# Mutating a nanobody against a LysR substrate binding domain

The target was the LysR substrate binding domain protein from Coprococcus comes.

Target sequence: MKEHEDWDVNFRFSVGNTTEIIQGLKEEKYDIALCSRKEKESGIDFVPIAKEKLVVVVPRDHELAGRGSVDLKETLPYPQVYFTKNSGLRPVIDQLFEQTGGTPKIAYEILEDASMAGLVAENFGIAVMPEIPILKNLNVDVLDIENPPYERYIYLAKLKEKYLAPVVKEFIEYVKESNGKAL

Starting nanobody, numbered sequentially along the chain: QVQLVESGGGSVQAGGSLRLSCAASGYTFRFLSMGWFRQAPGKEREGVAALSIFYGSVYYADSVKGRFTVSLDNAKNTVYLQMNSLKPEDTALYYCAAGLSLDRGLLSEEDYRYWGQGTQVTVSA

The two are predicted to dock like this:
């Protein structure tokens, strides 16, 4: 858990699992928290502040390029640059592939998404990864995933009665611009 | 079948130099990394020097910095380890390794899929 101090207004925040965050908010250990799951909890608001988006990234000249979107099962025949088991996205992406009923052809394993994007641009394989800004500058095509559907949000959790100071609203905008990577 | 073959090991007196070579063959894909590891009798294998082929990064264990240089000859598909100012503590079986993962670090053996048989380096006092 982290505490963060700003110029004019002090507030404390935490990042963690939702169960711990609910208890910490009720005990007023911090003013706000970030988490990836909301729960029904009396007295706690969960406000979606950013959307996690996963895409399929292919080399510009790949046969999947130009489609705009794909079913994830269509990626199964191609060698993939995949996240390592130390990545927080690995379990998420594994679950998406499990829903296809198939097994991805893992050719390379990379921890960092920028490195993954670079390998796709050099035609090492295709990848399922977050839609990050560097992709616009690389020789790749970005495809939306139609199936299976994937919607995840980053939530701000707070006590319902708590009024959000303007500095907290600026923090929320910062997190939104970072697309969930600020923390 | 991927094969890594080390050569250039041998015996040398302290202060001397050796150059190890590792020739890679039997692959149809590109490696992400190549590196050198060593194992002294009774000790665990440790990373010595490695490079990221695609990204150009080079890493050395603290114990060899300034004395060892790793390099790649793309034309010969060969990785070298130039070892200067050798010490008796450098005595070990030296392994070449190649990897398809970039995760724990270039000196972490968990990132390496393919391993050679090793070449002995012995440094006498």
């Amino acid at each position: 858990m982290k505490e963060h101090e700003d110029w004019d207004v002090n507030f404390r925040f935490s990042v963690g699992n939702t169960t711990e965050i609910i208890q910490g908010l009720k005990e007023e250990k911090y003013d706000i928290a970030l988490c990836s799951r909301k729960e029904k909890e009396s007295g706690i608001d969960f406000v979606p502040i950013a959307k996690e988006k996963l895409v399929v990234v292919v080399p510009r000249d790949h046969e999947l390029a130009g489609r705009g979107s794909v079913d994830l099962k269509e990626t199964l025949p191609y060698p993939q640059v995949y996240f390592t088991k130390n990545s927080g996205l690995r379990p998420v992406i594994d679950q998406l592939f499990e829903q296809t009923g198939g097994t991805p052809k893992i050719a390379y394993e990379i921890l960092e998404d920028a490195s993954m994007a670079g390998l796709v641009a050099e035609n090492f394989g295709i990848a399922v990864m977050p839609e990050i800004p560097i992709l616009k500058n690389l020789n790749v095509d970005v495809l939306d995933i139609e199936n299976p559907p994937y919607e995840r949000y980053i939530y701000l959790a707070k006590l319902k009665e708590k009024y959000l100071a303007p500095v907290v609203k600026e923090f929320i905008e910062y997190v939104k611009e970072s697309n969930g990577k600020a923390l | 079948q991927v094969q890594l073959v080390e050569s250039g090991g041998g015996s040398v007196q302290a202060g001397g130099s050796l150059r190890l070579s590792c020739a890679a063959s039997g692959y149809t894909f590109r490696f992400l990394s190549m590196g050198w590891f060593r194992q002294a009798p009774g000790k665990e294998r440790e990373g010595v020097a490695a490079l990221s082929i695609f990204y150009g990064s080079v890493y050395y264990a603290d114990s060899v910095k300034g004395r060892f240089t790793v390099s790649l000859d793309n034309a010969k598909n060969t990785v070298y380890l130039q070892m200067n100012s050798l010490k008796p503590e450098d005595t070990a079986l030296y392994y070449c390794a190649a990897g398809l993962s970039l995760d724990r670090g270039l000196l972490s053996e968990e990132d390496y899929r393919y391993w050679g048989q090793g070449t002995q380096v012995t440094v006498s006092a």

Every structure and binding change described here was predicted by computation, not observed in an experiment.

## Round 1: Y55F/D103K

Within the binder, the Y55F/D103K change was predicted to decrease affinity sharply. Tyr55 in CDR2 had hydrogen-bonded to the backbone of target Ser115, and Asp103 in CDR3 to target Thr84 and Asn86. The variant had no reliable pose. Swapping a short hydrogen-bond acceptor for a long, positively charged lysine may have hurt, though Phe55 could have contributed.

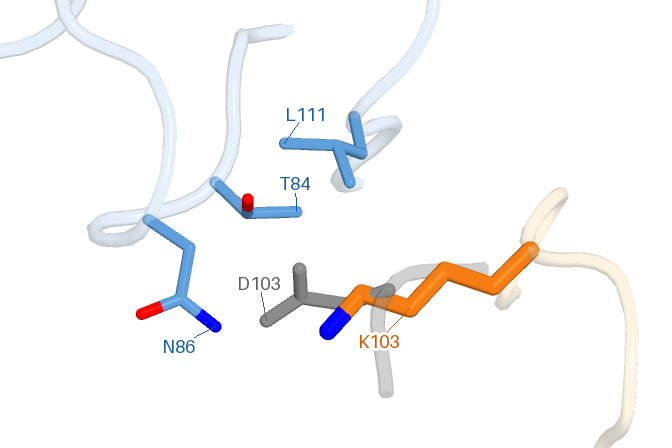
D103K laid onto the parent pose near target Thr84 and Asn86, with the old side chain gray, the new one orange and target residues blue. Here and below, any dashes link polar atoms that lie close in one sampled model; a bond that most other predictions lack is treated as absent in the text.

## Round 2: R30Y/L102I

The predicted effect of R30Y/L102I was unfavorable for binding. Arg30 in CDR1 had hydrogen-bonded to the backbone of target Glu122 and Asn123, while Leu102 in CDR3 had paired backbones with target Glu109 and Leu111. The nanobody now docked differently, with Tyr30 against target Phe11 and Phe13, and Ile102 against Ala50, Ile154 and Asn179. Losing arginine's hydrogen-bond donors may have weakened the original site.

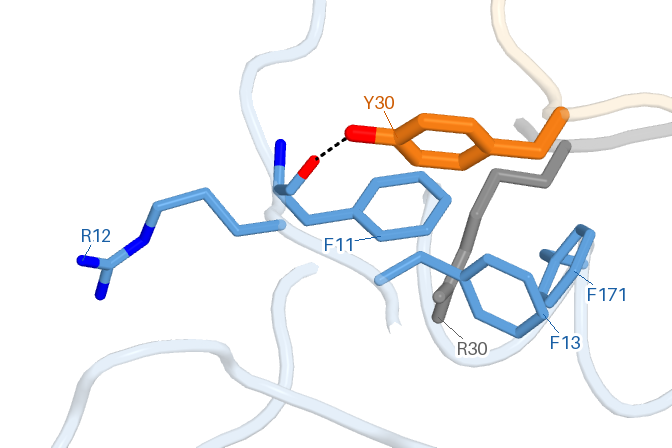
R30Y near target Phe11, Arg12 and Phe13, with the old binder laid onto the new pose.

## Round 3: L32M/S101E

L32M/S101E probably made a much worse binder, according to the model. Leu32 in CDR1 had rested on target Tyr108, Leu119 and Phe124, and Ser101 in CDR3 had only grazed target Glu109. No dependable complex emerged. Glu101 may have been repelled by Glu109, or flexible methionine may have suited the hydrophobic patch less well.

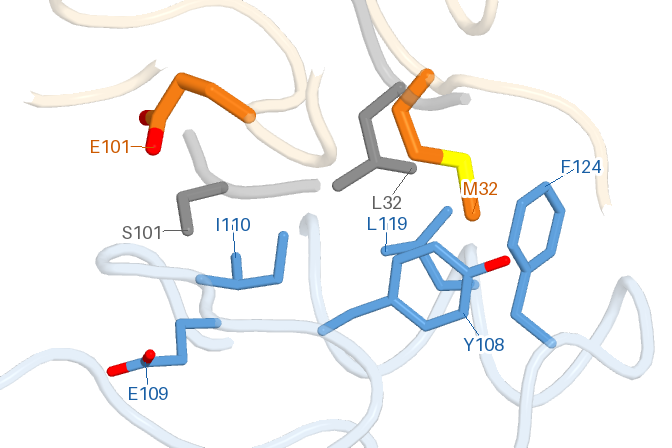
L32M/S101E laid onto the parent pose near target Tyr108, Glu109, Leu119 and Phe124.

## Round 4: R30L/R104T

R30L/R104T lowered the predicted affinity by a wide margin, and the model could not place the variant with confidence. Binder Arg104 in CDR3 had hardly reached target Asn86, whereas Arg30 had made several hydrogen bonds and leaned on target Phe124. That made R30L the likelier cause, since a leucine side chain cannot donate hydrogen bonds, but neither mutation was tested alone.

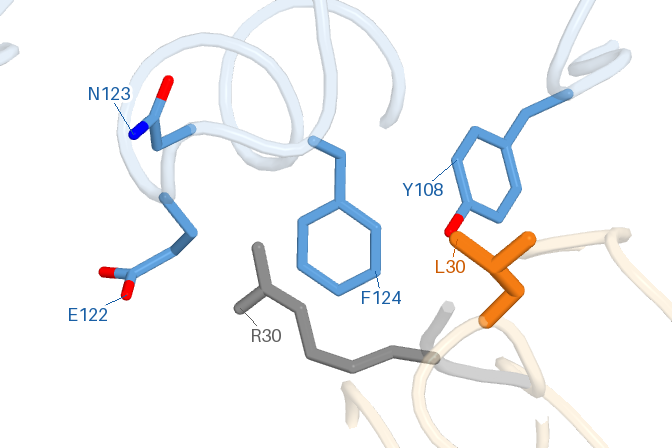
R30L laid onto the parent pose near target Tyr108, Glu122, Asn123 and Phe124.

## Round 5: L32V/L100I

For L32V/L100I, the computed effect on binding was strongly unfavorable. Both binder leucines had touched target Tyr108, and Leu100 in CDR3 had also shared a backbone hydrogen bond with target Glu109. These conservative-looking swaps left no credible pose. Valine may have been too short for the patch, or isoleucine's branch next to the backbone may have crowded position 100.

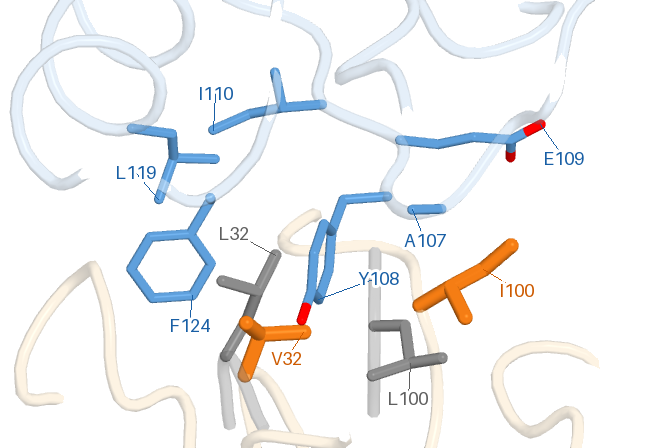
L32V/L100I near target Tyr108, Glu109, Leu119 and Phe124.

## Round 6: F54P/L102I

The model rated F54P/L102I as probably a far weaker binder. Phe54 in CDR2 had covered target Gly118, Leu119, Glu122 and Phe124, but Pro54 reached only Leu119 and Phe124. The pose shifted, and Ile102 lay against target Leu119 without the old backbone pairing.

Binder Phe29 gained contact with target Ala107, but Arg30 lost its bond to target Glu122, Leu100 its bond to Glu109, and Tyr55 its packing on Ser115. Proline's rigidity may have displaced CDR2 and unsettled the rest.

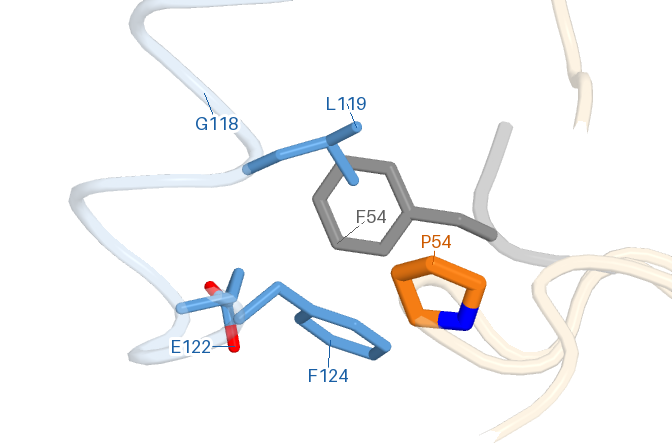
F54P near target Gly118, Leu119, Glu122 and Phe124.

## Round 7: L100W/L102W

The L100W/L102W change was expected to reduce affinity greatly. The two binder leucines had packed against target Tyr108 and Ile110 while their backbones bonded along the target's strand. With tryptophans, no convincing pose was found. Backbone pairing requires a close approach, which two bulky rings may have prevented.

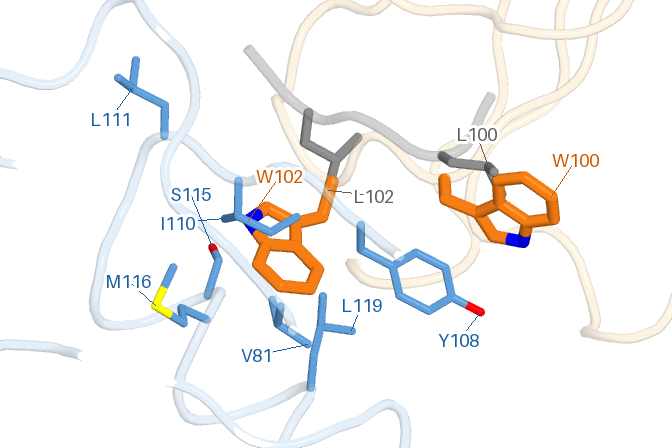
L100W/L102W laid onto the parent pose near target Tyr108, Ile110, Leu111 and Leu119.

## Round 8: F29D/L102F

F29D/L102F was predicted to be highly unfavorable for binding, and its placement was uncertain. Phe29 in CDR1 had only brushed target Tyr108, while Leu102 had sat on target Ile110. Aspartate would bring a charge close to a largely nonpolar surface, and phenylalanine may have been too broad at position 102. Either could account for the result.

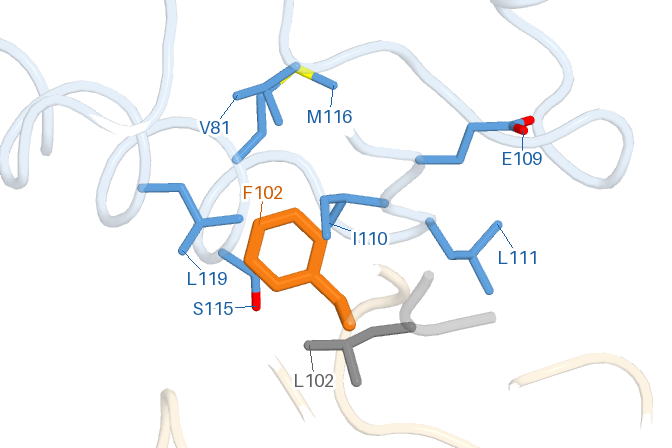
L102F laid onto the parent pose near target Glu109, Ile110 and Leu111.

## Round 9: L100N/D103A

By prediction, L100N/D103A was probably a much poorer binder, again without a trustworthy pose. Asn100 put a polar amide where leucine had covered target Tyr108, and Ala103 removed the carboxylate beside target Thr84 and Asn86. CDR3 plausibly lost hydrophobic packing and polar anchoring at once.

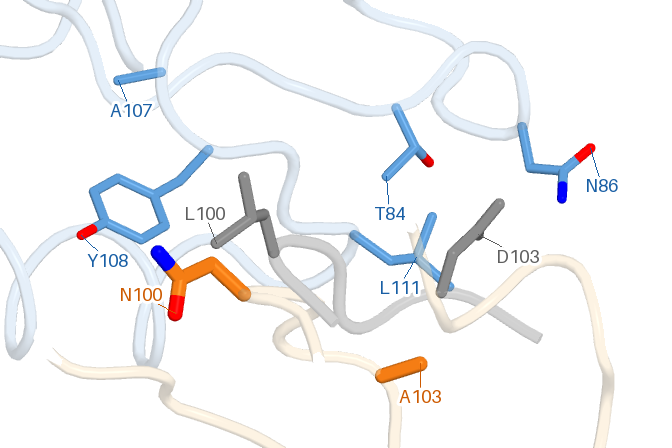
L100N/D103A laid onto the parent pose near target Thr84, Asn86 and Tyr108.

## Round 10: L32F/Y55P

In the nanobody, L32F/Y55P caused a large drop in predicted affinity. The model settled on no clear arrangement. A phenyl ring may not have fitted where Leu32 met target Tyr108, Leu119 and Phe124. Proline could also have distorted CDR2, where Tyr55 had touched target Ser115.

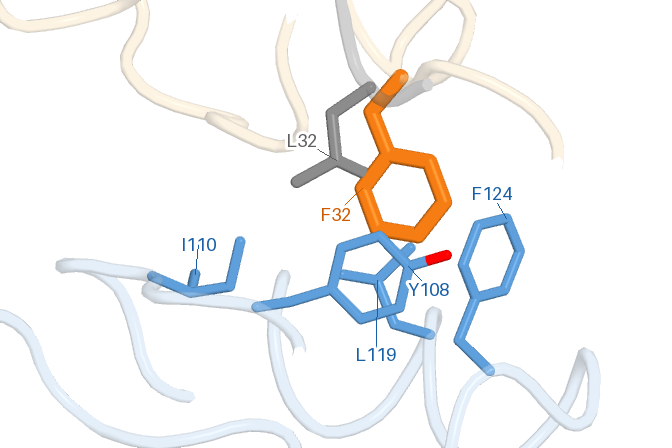
L32F laid onto the parent pose near target Tyr108, Leu119 and Phe124.

## Round 11: F54H/Y55K

The predicted effect of F54H/Y55K was favorable for binding, and this variant became the parent sequence. His54 touched target Leu119 and Glu122, giving up phenylalanine's contacts with Gly118 and Phe124 but adding a hydrogen bond to Glu122. Lys55 only skimmed target Ser115, so the old tyrosine's hydrogen bond was evidently dispensable.

A polar ring and a positive charge may have suited this acidic part of the target, although the two mutations' contributions could not be separated.

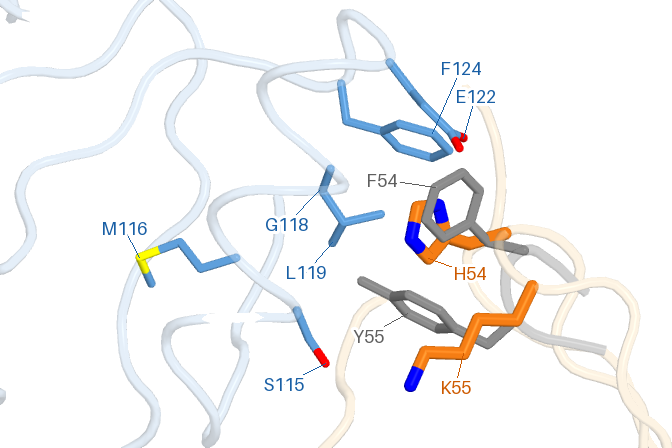
F54H/Y55K near target Ser115, Leu119, Glu122 and Phe124.

## Round 12: L102Y/D103F

The model marked L102Y/D103F as probably far worse at binding than the new parent sequence. No well-defined complex resulted. Tyr102 added bulk where leucine had met target Ile110, and the ring of Phe103 could not replace aspartate's hydrogen bonds to target Thr84 and Asn86. Both echoed earlier losses at these positions.

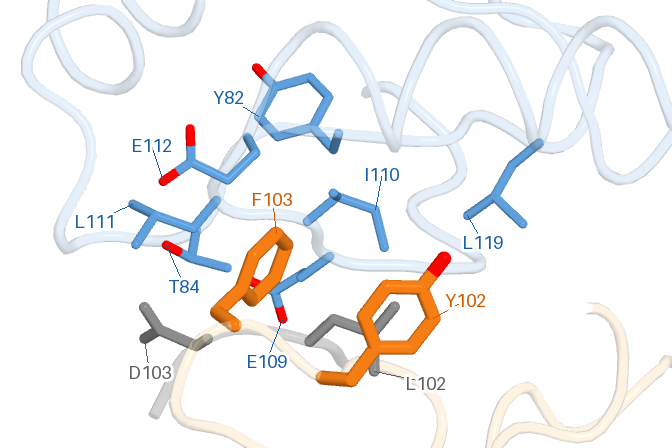
L102Y/D103F laid onto the parent pose near target Thr84, Glu109, Ile110 and Leu111.

## Round 13: F29Y/L32I

The F29Y/L32I change increased the binder's predicted affinity, and both mutations joined His54 and Lys55 in the parent sequence. Where Phe29 had scarcely met target Tyr108, Tyr29 packed against Pro79, Ala107 and Tyr108. Ile32 kept leucine's partners, target Tyr108, Leu119 and Phe124.

The wider contact at position 29 offered the most visible explanation, but isoleucine may also have fitted the patch more snugly.

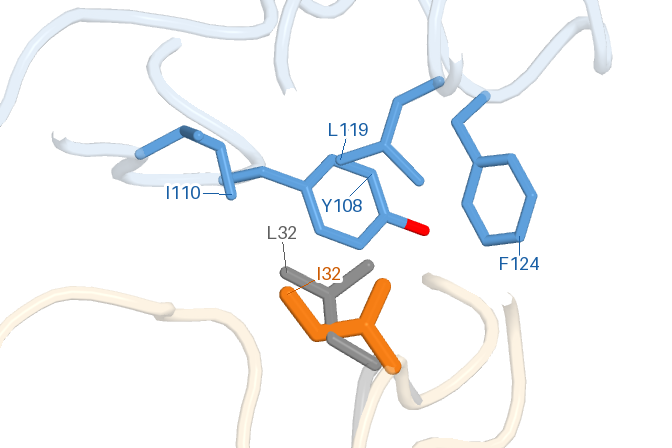
L32I near target Tyr108, Ile110, Leu119 and Phe124.

## Round 14: I32V/D103Y

I32V/D103Y came out as strongly unfavorable for predicted binding. Val32 touched the same target residues as isoleucine. Tyr103 still packed on target Thr84 and Asn86 but hydrogen-bonded only to Asn86, and binder Ser101 lost its packing on target Glu109. Looser packing by valine and the missing Thr84 bond may both have mattered, though such modest changes did not fully explain so large a drop.

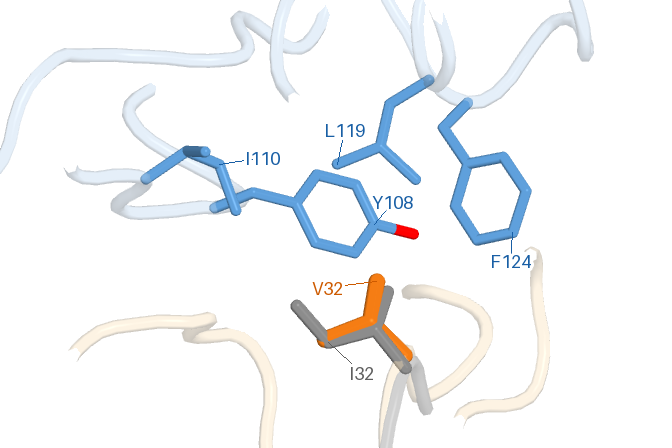
I32V near target Tyr108, Ile110, Leu119 and Phe124.

## Round 15: L102I/D103S

L102I/D103S was probably a weaker binder, the model suggested. Ile102 preserved the backbone bonds to target Glu109 and Leu111 and the packing on Ile110, so isoleucine did not necessarily disrupt the pose. Ser103 lost the hydrogen bond to target Thr84 and bonded to Asn86 through its backbone.

Binder Lys55 gained a salt bridge with target Glu112, and Ser101 a hydrogen bond to the Glu109 backbone. These apparently did not make up for the loss of aspartate or a subtler misfit of isoleucine.

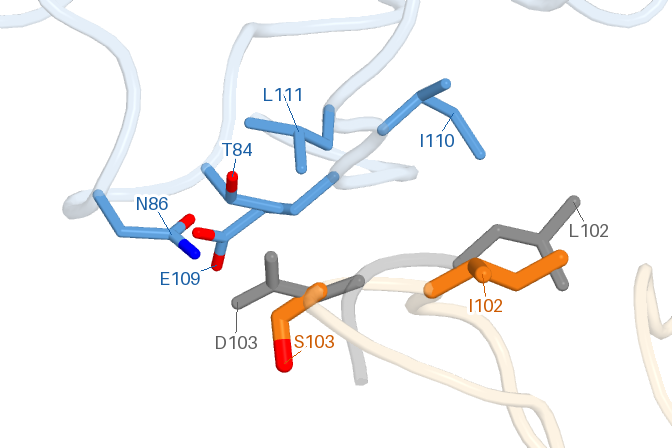
L102I/D103S near target Thr84, Asn86, Glu109, Ile110 and Leu111.

## Round 16: Y29D/D103N

Y29D/D103N cut the predicted affinity steeply. Asp29 lost tyrosine's packing on target Pro79, Ala107 and Tyr108 and merely grazed Phe124. Asn103 kept a hydrogen bond to target Asn86 but not to Thr84. The pose shifted, and binder Arg30 lost its bonds to target Glu122 and Asn123, suggesting that the two mutations had loosened the grip of both CDR1 and CDR3.

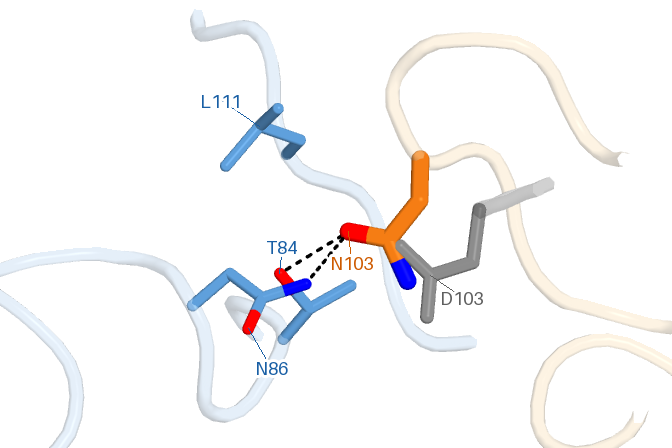
D103N near target Thr84, Asn86 and Leu111.

## The final design

The best design came from round 13 and carried F29Y/L32I/F54H/Y55K. It was predicted to bind better than the starting nanobody, with a confidently modelled interface.

Final sequence: QVQLVESGGGSVQAGGSLRLSCAASGYTYRFISMGWFRQAPGKEREGVAALSIHKGSVYYADSVKGRFTVSLDNAKNTVYLQMNSLKPEDTALYYCAAGLSLDRGLLSEEDYRYWGQGTQVTVSA

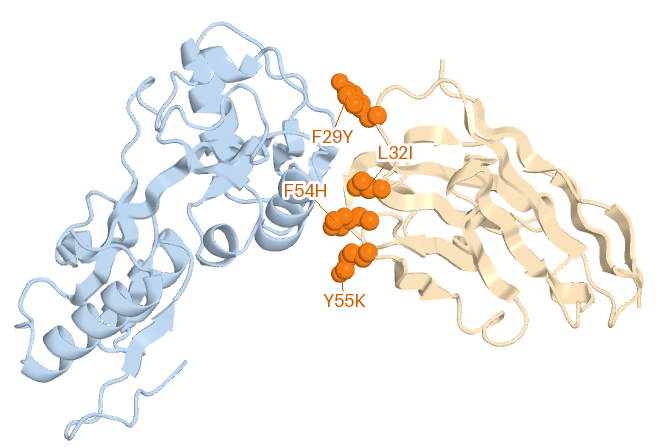
The final complex, with the target pale blue, the binder pale orange and the side chains that differ from the start as orange spheres.

## What this target wants from a binder

The predictions favored a CDR3 lying along the target's Tyr108–Ile110 strand, with binder Leu100 and Leu102 supplying backbone hydrogen bonds and compact hydrophobic packing. Asp103 tied this loop to target Thr84 and Asn86, and every variant that replaced it fared worse.

In CDR1, they favored tyrosine at position 29 against target Pro79, Ala107 and Tyr108, arginine at 30 for the backbone of target Glu122 and Asn123, and isoleucine at 32 on the Tyr108, Leu119 and Phe124 patch. In CDR2, they favored His54 against target Leu119 and Glu122, together with Lys55. The His54 hydrogen bond was absent from the final model, so it was less certain than the packing.

The predictions argued against aromatic rings at binder positions 100, 102 and 103, proline at 54 or 55, aspartate at 29, and valine, methionine or phenylalanine at 32. Because all mutations came in pairs, each of these preferences remained an inference.